# Tuning a nanobody against a RelE/StbE family toxin

A tyrosine on one of the target's helices sits at the heart of this binding site, offering both an aromatic ring to lean against and a hydroxyl group for hydrogen bonds. The target is a RelE/StbE family addiction module toxin from Parabacteroides, and the binder is a 115-residue nanobody.

Target sequence: MEIVWSSFATEGLFSILEYVETDFGSRVSQRVYTDIMGYIETLTKFPNLGIHDDIFSTETLEVRYLLCKQNIIYYLIYKETIYLLSIANSNQSSDRIRKVIADYLRLYK

Starting nanobody: EVQLVESGGGLVQTGDSLRLSCAASGSTSNIFSMAWFRQAPGKQRELVARVFRNGITMYADFAKVRFTISRDTAKQTVYLQMSSLRPEDTAVYYCAVNVNFREYWGQGTQVTVSS

All structures and binding effects described here are computed rather than measured. Numbering runs sequentially along each chain and follows no antibody scheme.

At the start, the binder's loops, CDR1, CDR2 and CDR3, converge on that tyrosine, target Tyr33. CDR2 also covers target Phe14 and Leu17, while CDR3 reaches the strand carrying Ile3 and Trp5. Every swap is made in the binder, on the best design so far, which we call the current lead.

1. With asparagine 98 to valine, the predicted association with the target deteriorates sharply. In CDR3, Asn98 rests against target Tyr33 and hydrogen-bonds to it. Valine's branched hydrocarbon side chain cannot make that bond, a plausible cause of the loss, although the variant yields no reliable structure to check. Asn98 stays.

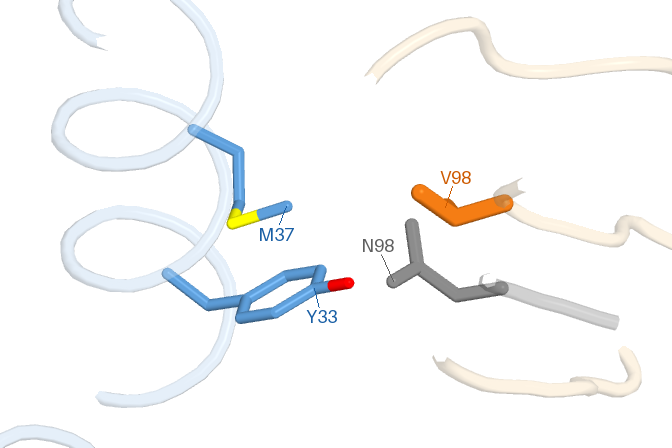
Asparagine 98 to valine beside target Tyr33 and Met37, with the old side chain gray, the new one orange and target residues blue. In every panel, a dashed line is a polar contact in that particular model; only those that persist from model to model count as bonds in the text.

2. Our model suggests that asparagine 54 to phenylalanine, together with tyrosine 59 to histidine, greatly hinders recognition of the target. In the current lead's CDR2, Asn54 touches target Phe14, and Tyr59 makes a backbone hydrogen bond to target Ser26. The variant cannot be placed with confidence, so the contacts do not reveal which swap is responsible.

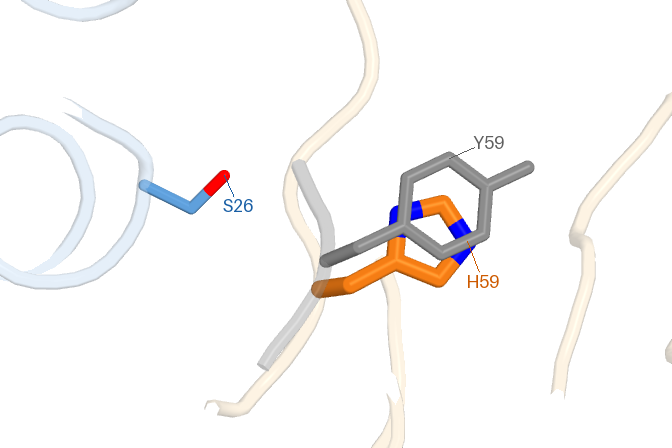
Tyrosine 59 to histidine, near target Ser26.

3. Swapping phenylalanine 32 to leucine and phenylalanine 101 to valine is predicted to enhance affinity over the current lead. Leu32 in CDR1 keeps the old ring's contacts with target Trp5 and Met37. Val101 in CDR3 still meets target Ile3, Ile40 and Glu41, though it no longer reaches Thr44. Smaller hydrophobic side chains may settle more easily on these largely nonpolar patches, but neither swap can take the credit alone. Both are carried forward.

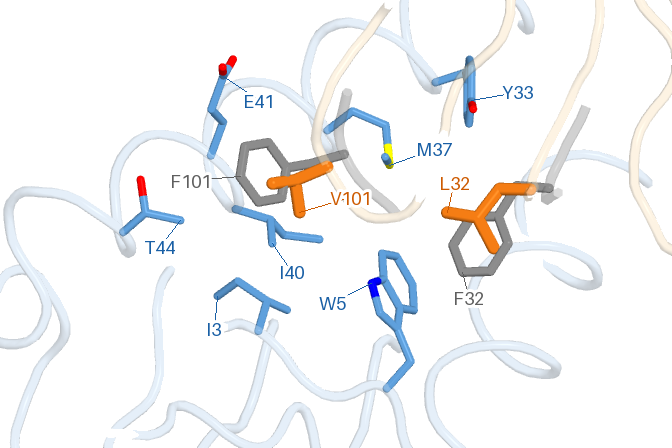
Phenylalanine 101 to valine and phenylalanine 32 to leucine, among target Ile3, Trp5, Met37, Ile40, Glu41 and Thr44.

4. With arginine 50 to lysine and arginine 53 to lysine, the modelled association becomes much weaker. Binder Arg50 hydrogen-bonds to target Gln30 and lies against Tyr33, while binder Arg53 touches target Phe14. Lysine keeps the charge but lacks arginine's flat guanidinium group, which suits aromatic neighbours. Shape may therefore matter here, though no dependable complex emerges to confirm it. Both arginines stay.

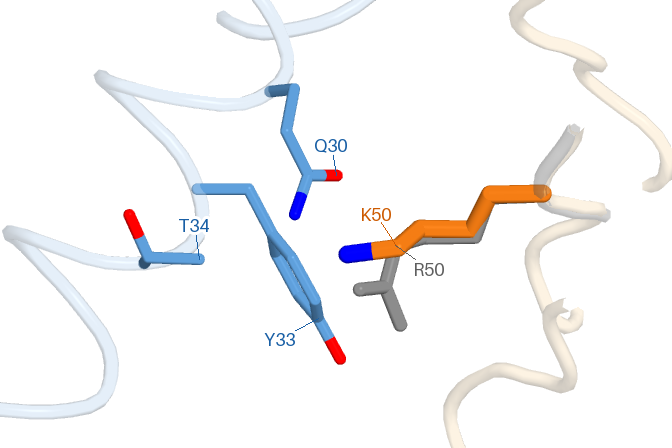
Arginine 50 to lysine near target Gln30, Tyr33 and Thr34, with the variant laid onto the earlier design's pose.

5. The model suggests that serine 33 to threonine strongly hinders recognition. The binder's Ser33 hydrogen-bonds to the target's Tyr33, whereas threonine only rests against it. Binder Met58 also loses contact with target Gln30, and binder Asn98 loses its packing against Tyr33. Threonine still has a hydroxyl, so its extra methyl group probably crowds a tight spot. The swap is dropped.

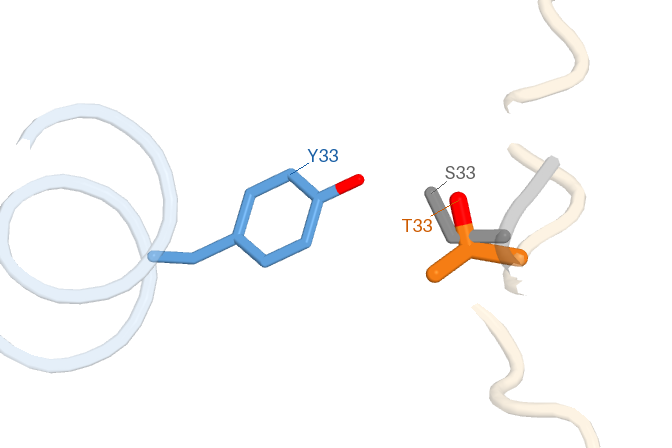
Serine 33 to threonine in the binder, beside target Tyr33.

6. Changing methionine 58 to glutamine and asparagine 100 to aspartate is predicted to leave affinity far below the current lead's. Met58 lies across target Leu17, Ser29 and Gln30. Glutamine gains hydrogen bonds to Ser29 but gives up the hydrophobic Leu17 contact. Binder Asp100 keeps the hydrogen bond to target Trp5 and loses the one to the Ile3 backbone, perhaps because it lacks asparagine's amide donor. Either loss could outweigh the new bonds, and neither swap is kept.

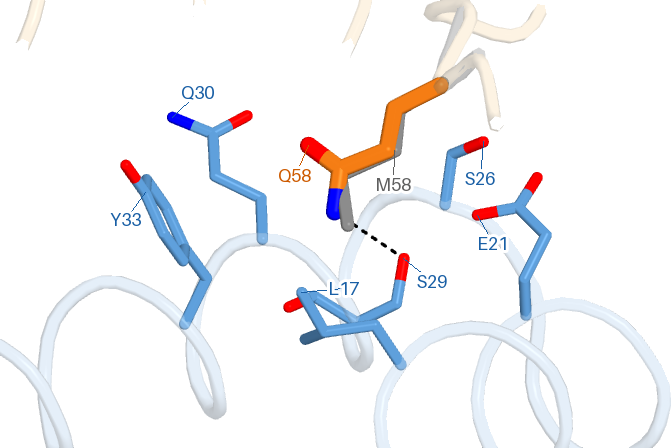
Methionine 58 to glutamine, among target Leu17, Glu21, Ser26, Ser29, Gln30 and Tyr33.

7. With leucine 32 to arginine and arginine 50 to lysine, the computed association deteriorates badly. The binder adopts a different pose. Its Arg32 leaves target Trp5 and Met37 for salt bridges with Glu11 and Glu18, a hydrogen bond to Ser15 and contact with Phe14. Its Lys50 trades target Gln30 and Tyr33 for Thr10 and a salt bridge with Glu11. These charge pairs apparently cannot make up for the original fit, and the current lead stands.

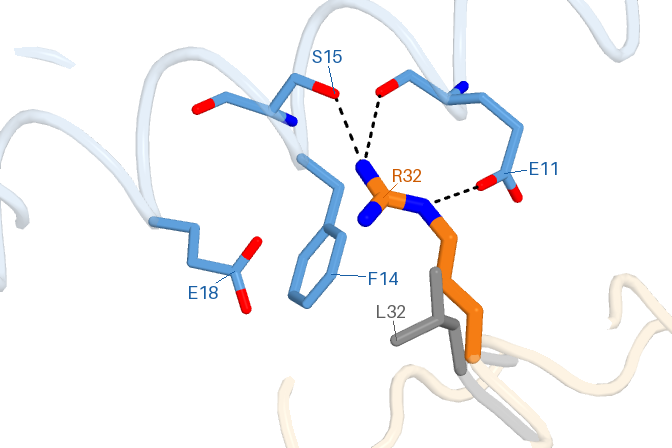
Leucine 32 to arginine near target Glu11, Phe14, Ser15 and Glu18, with the old binder laid onto the new pose.

8. Our model suggests that asparagine 54 to tryptophan, paired with methionine 58 to asparagine, severely impairs recognition. The first swap puts a bulky ring where a small amide meets target Phe14. The second puts a short polar group where methionine reaches target Leu17. Crowding and lost hydrophobic contact are both possible, but the variant's position on the target is uncertain. It is set aside.

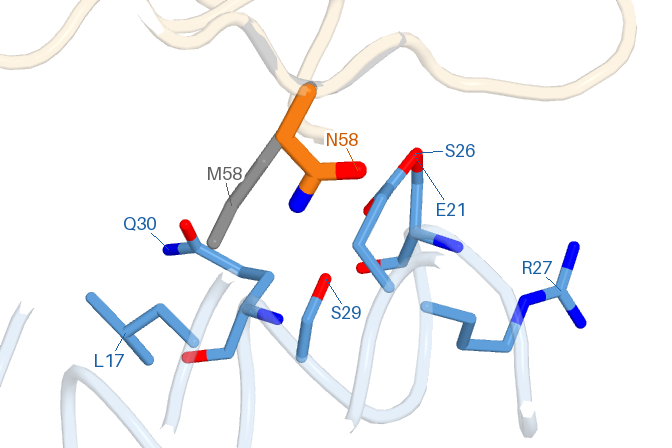
Methionine 58 to asparagine near target Leu17, Glu21, Ser29 and Gln30, with the variant laid onto the earlier design's pose.

9. Leucine 32 to serine plus threonine 57 to aspartate is predicted to reduce affinity steeply relative to the current lead. Leu32 covers target Trp5 and Met37, which a small polar serine would do poorly. Thr57 only grazes target Glu21, but aspartate there could bring like charges together. Without a trustworthy structure both explanations remain inferences, and both swaps are discarded.

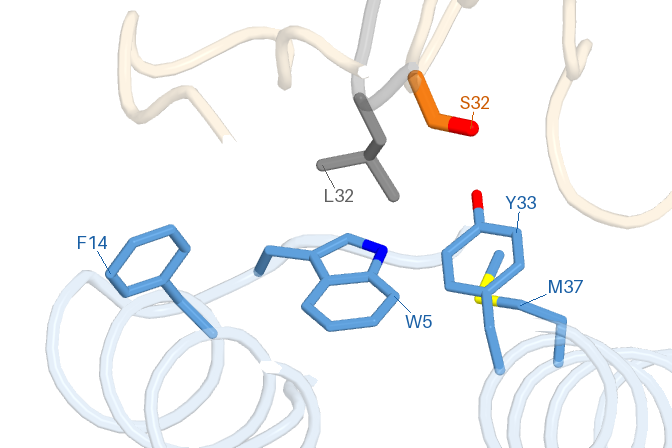
Leucine 32 to serine, beside target Trp5, Phe14, Tyr33 and Met37.

10. With tyrosine 59 to methionine, the predicted association improves. Position 59 keeps its backbone hydrogen bond to target Ser26 and adds one to Glu21. Next door, binder Met58 gains contact with target Glu21 and Tyr33. Since the gains involve the backbone and a neighbour, the flexible methionine may act indirectly, letting this stretch of CDR2 sit closer to the target. Met59 joins Leu32 and Val101 in the current lead.

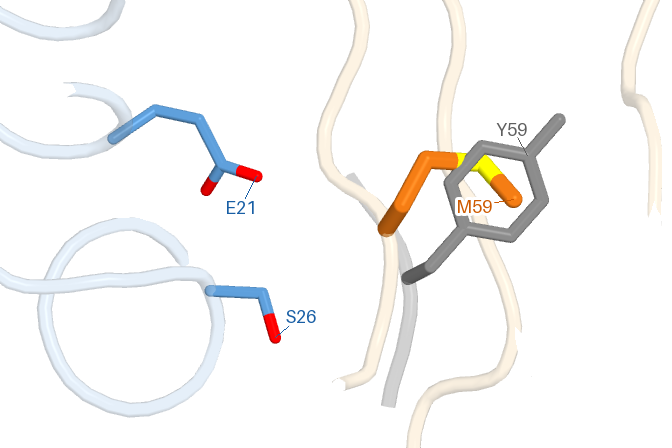
Tyrosine 59 to methionine, near target Glu21 and Ser26.

11. The model suggests that serine 33 to glycine, combined with phenylalanine 52 to tyrosine, greatly hinders recognition. Glycine removes the hydroxyl available for bonding to target Tyr33. Tyrosine adds a hydroxyl to a ring nestled among target Phe14, Leu17 and Tyr33. Either could disturb the centre of the site, but no convincing arrangement is found to show how. The current lead is unchanged.

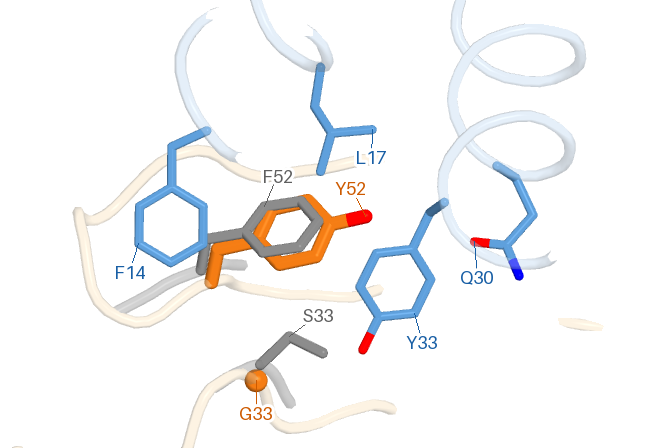
Phenylalanine 52 to tyrosine and serine 33 to glycine, among target Phe14, Leu17, Gln30 and Tyr33.

12. Compared with the current lead, phenylalanine 52 to glycine with isoleucine 56 to glutamine is predicted to cut affinity sharply. Without its ring, position 52 leaves target Leu17 and Tyr33 and merely brushes Phe14. Gln56 keeps isoleucine's contact with target Phe14 but not Glu18. Binder Arg53 and Asn54 also lose Phe14, and binder Leu32 loses a contact it has by now with Tyr33. The hydrophobic cluster seems to unravel, despite a new contact between binder Phe37 and target Gln30. Neither swap is kept.

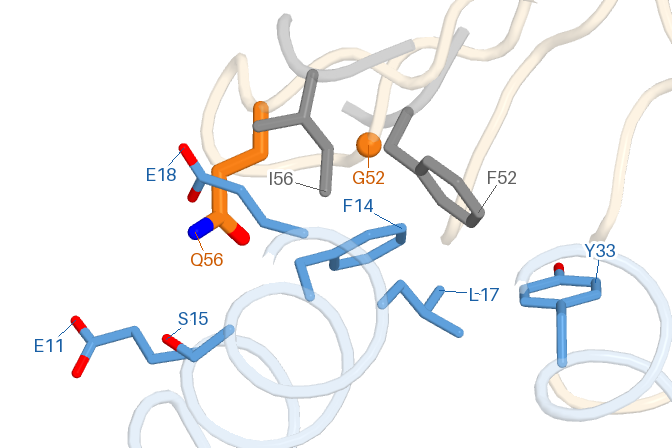
Isoleucine 56 to glutamine and phenylalanine 52 to glycine, near target Phe14, Leu17, Glu18 and Tyr33.

13. With asparagine 100 to serine and valine 101 to phenylalanine, the modelled association falls off steeply. Ser100 makes no lasting contact, giving up the hydrogen bonds to target Ile3 and Trp5. Phe101 meets target Trp5 instead of Ile3, Ile40 and Glu41, and binder Leu32 and Met58 lose contacts too. Phenylalanine reaches the Ile40 patch in the starting design, which hints that Asn100 helps position the loop. The variant is dropped.

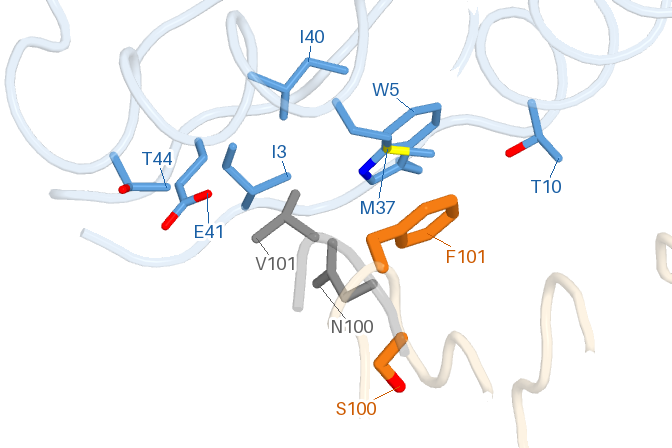
Valine 101 to phenylalanine and asparagine 100 to serine, near target Ile3, Trp5, Met37, Ile40 and Glu41.

14. Our model suggests that phenylalanine 52 to tyrosine, on its own, strongly hinders recognition. The ring still touches target Phe14, Leu17 and Tyr33, so the damage shows up elsewhere. Binder Met58 loses Tyr33, and binder Met59 loses its backbone hydrogen bonds to target Glu21 and Ser26. Making room for the added hydroxyl may nudge that end of CDR2 away. Phe52 stays.

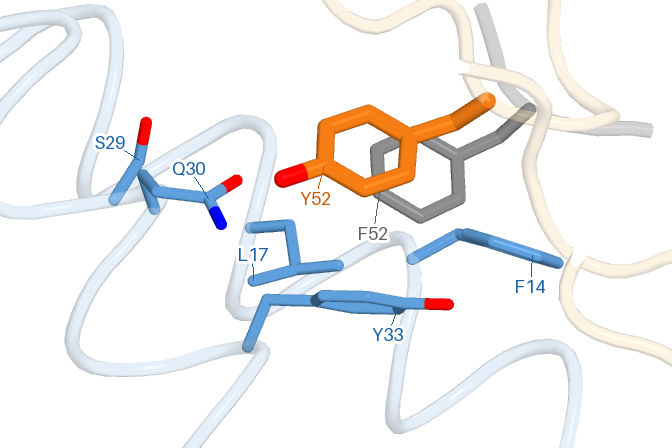
Phenylalanine 52 to tyrosine, among target Phe14, Leu17, Ser29, Gln30 and Tyr33.

15. Leucine 32 to arginine, taken alone, is predicted to reduce affinity far below that of the current lead. In that design, Leu32 sits among target Trp5, Phe14, Tyr33 and Met37. Burying a long, charged side chain there is probably costly, though the variant has no well-defined binding mode to inspect. Leucine is retained.

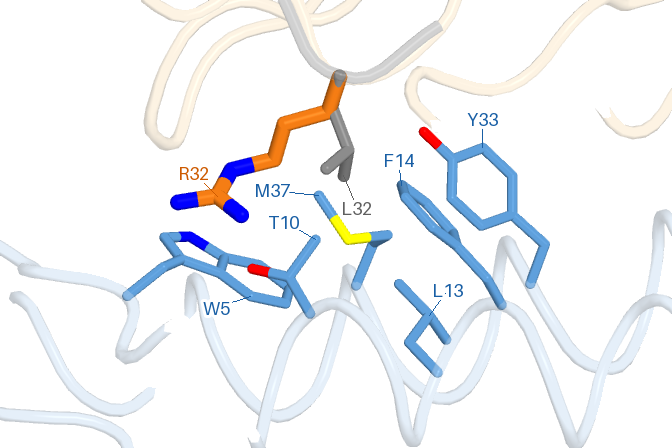
Leucine 32 to arginine near target Trp5, Phe14, Tyr33 and Met37, with the variant laid onto the earlier design's pose.

16. With asparagine 98 to histidine and asparagine 100 to aspartate, the computed association is much poorer. His98 preserves the hydrogen bond and packing with target Tyr33, and also reaches Met37. Asp100, however, only touches target Trp5, losing the hydrogen bonds to it and to the Ile3 backbone. Binder Met58 and Met59 also let go of target Glu21, and Met58 of Tyr33. Aspartate is the likelier culprit, as the Ile3 bond also disappears in variant 6, but it is never tested alone. Neither swap is kept.

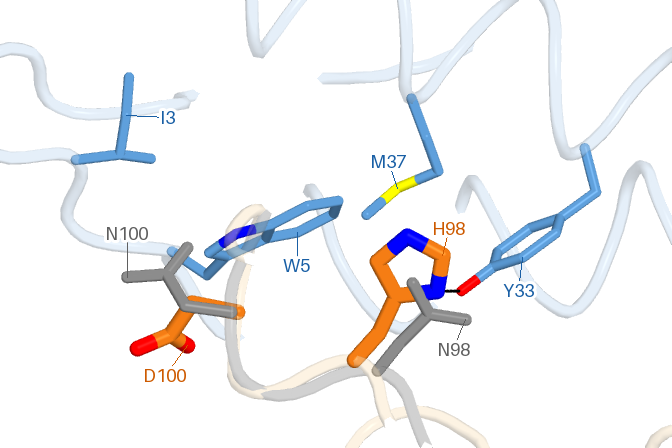
Asparagine 100 to aspartate and asparagine 98 to histidine, beside target Ile3, Trp5, Tyr33 and Met37.

The best design overall is variant 10, which carries phenylalanine 32 to leucine, tyrosine 59 to methionine and phenylalanine 101 to valine. It is predicted to bind far better than the starting nanobody, and its interface is modelled with confidence.

Final nanobody: EVQLVESGGGLVQTGDSLRLSCAASGSTSNILSMAWFRQAPGKQRELVARVFRNGITMMADFAKVRFTISRDTAKQTVYLQMSSLRPEDTAVYYCAVNVNVREYWGQGTQVTVSS

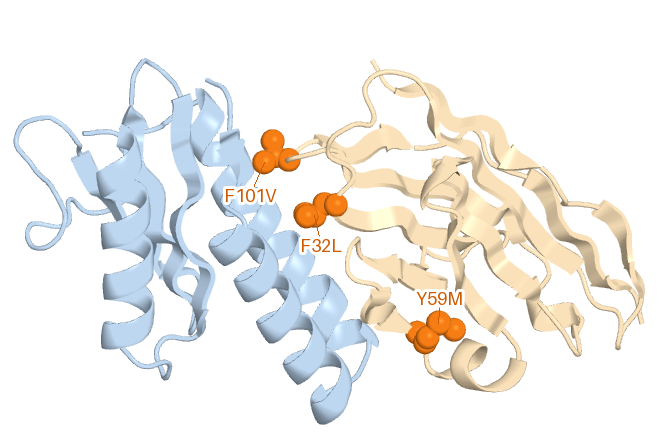
The final complex, with the target pale blue, the binder pale orange and the side chains that differ from the start as orange spheres.

So what does this target want? Around its Tyr33, the predictions favor compact hydrogen-bonding partners, binder Ser33 and Asn98, with Arg50 bridging to target Gln30. Over the nonpolar surface of target Trp5, Phe14, Leu17 and Met37, they favor the binder's hydrophobic Leu32, Phe52, Ile56 and Met58. At one edge, binder Asn100 bonds to the target's strand while Val101 covers target Ile3 and Ile40. At the other, binder Met59 supports backbone bonds to target Glu21 and Ser26.

The clearest things to avoid come from single swaps in the binder: arginine at 32, an extra methyl at 33, a ring hydroxyl at 52 and nonpolar valine at 98. Paired swaps add more tentative warnings against lysine at 50, polar replacements at 58 and loss of the amide at 100. Overall, the predictions favor snug hydrophobic side chains that leave the surrounding hydrogen bonds intact.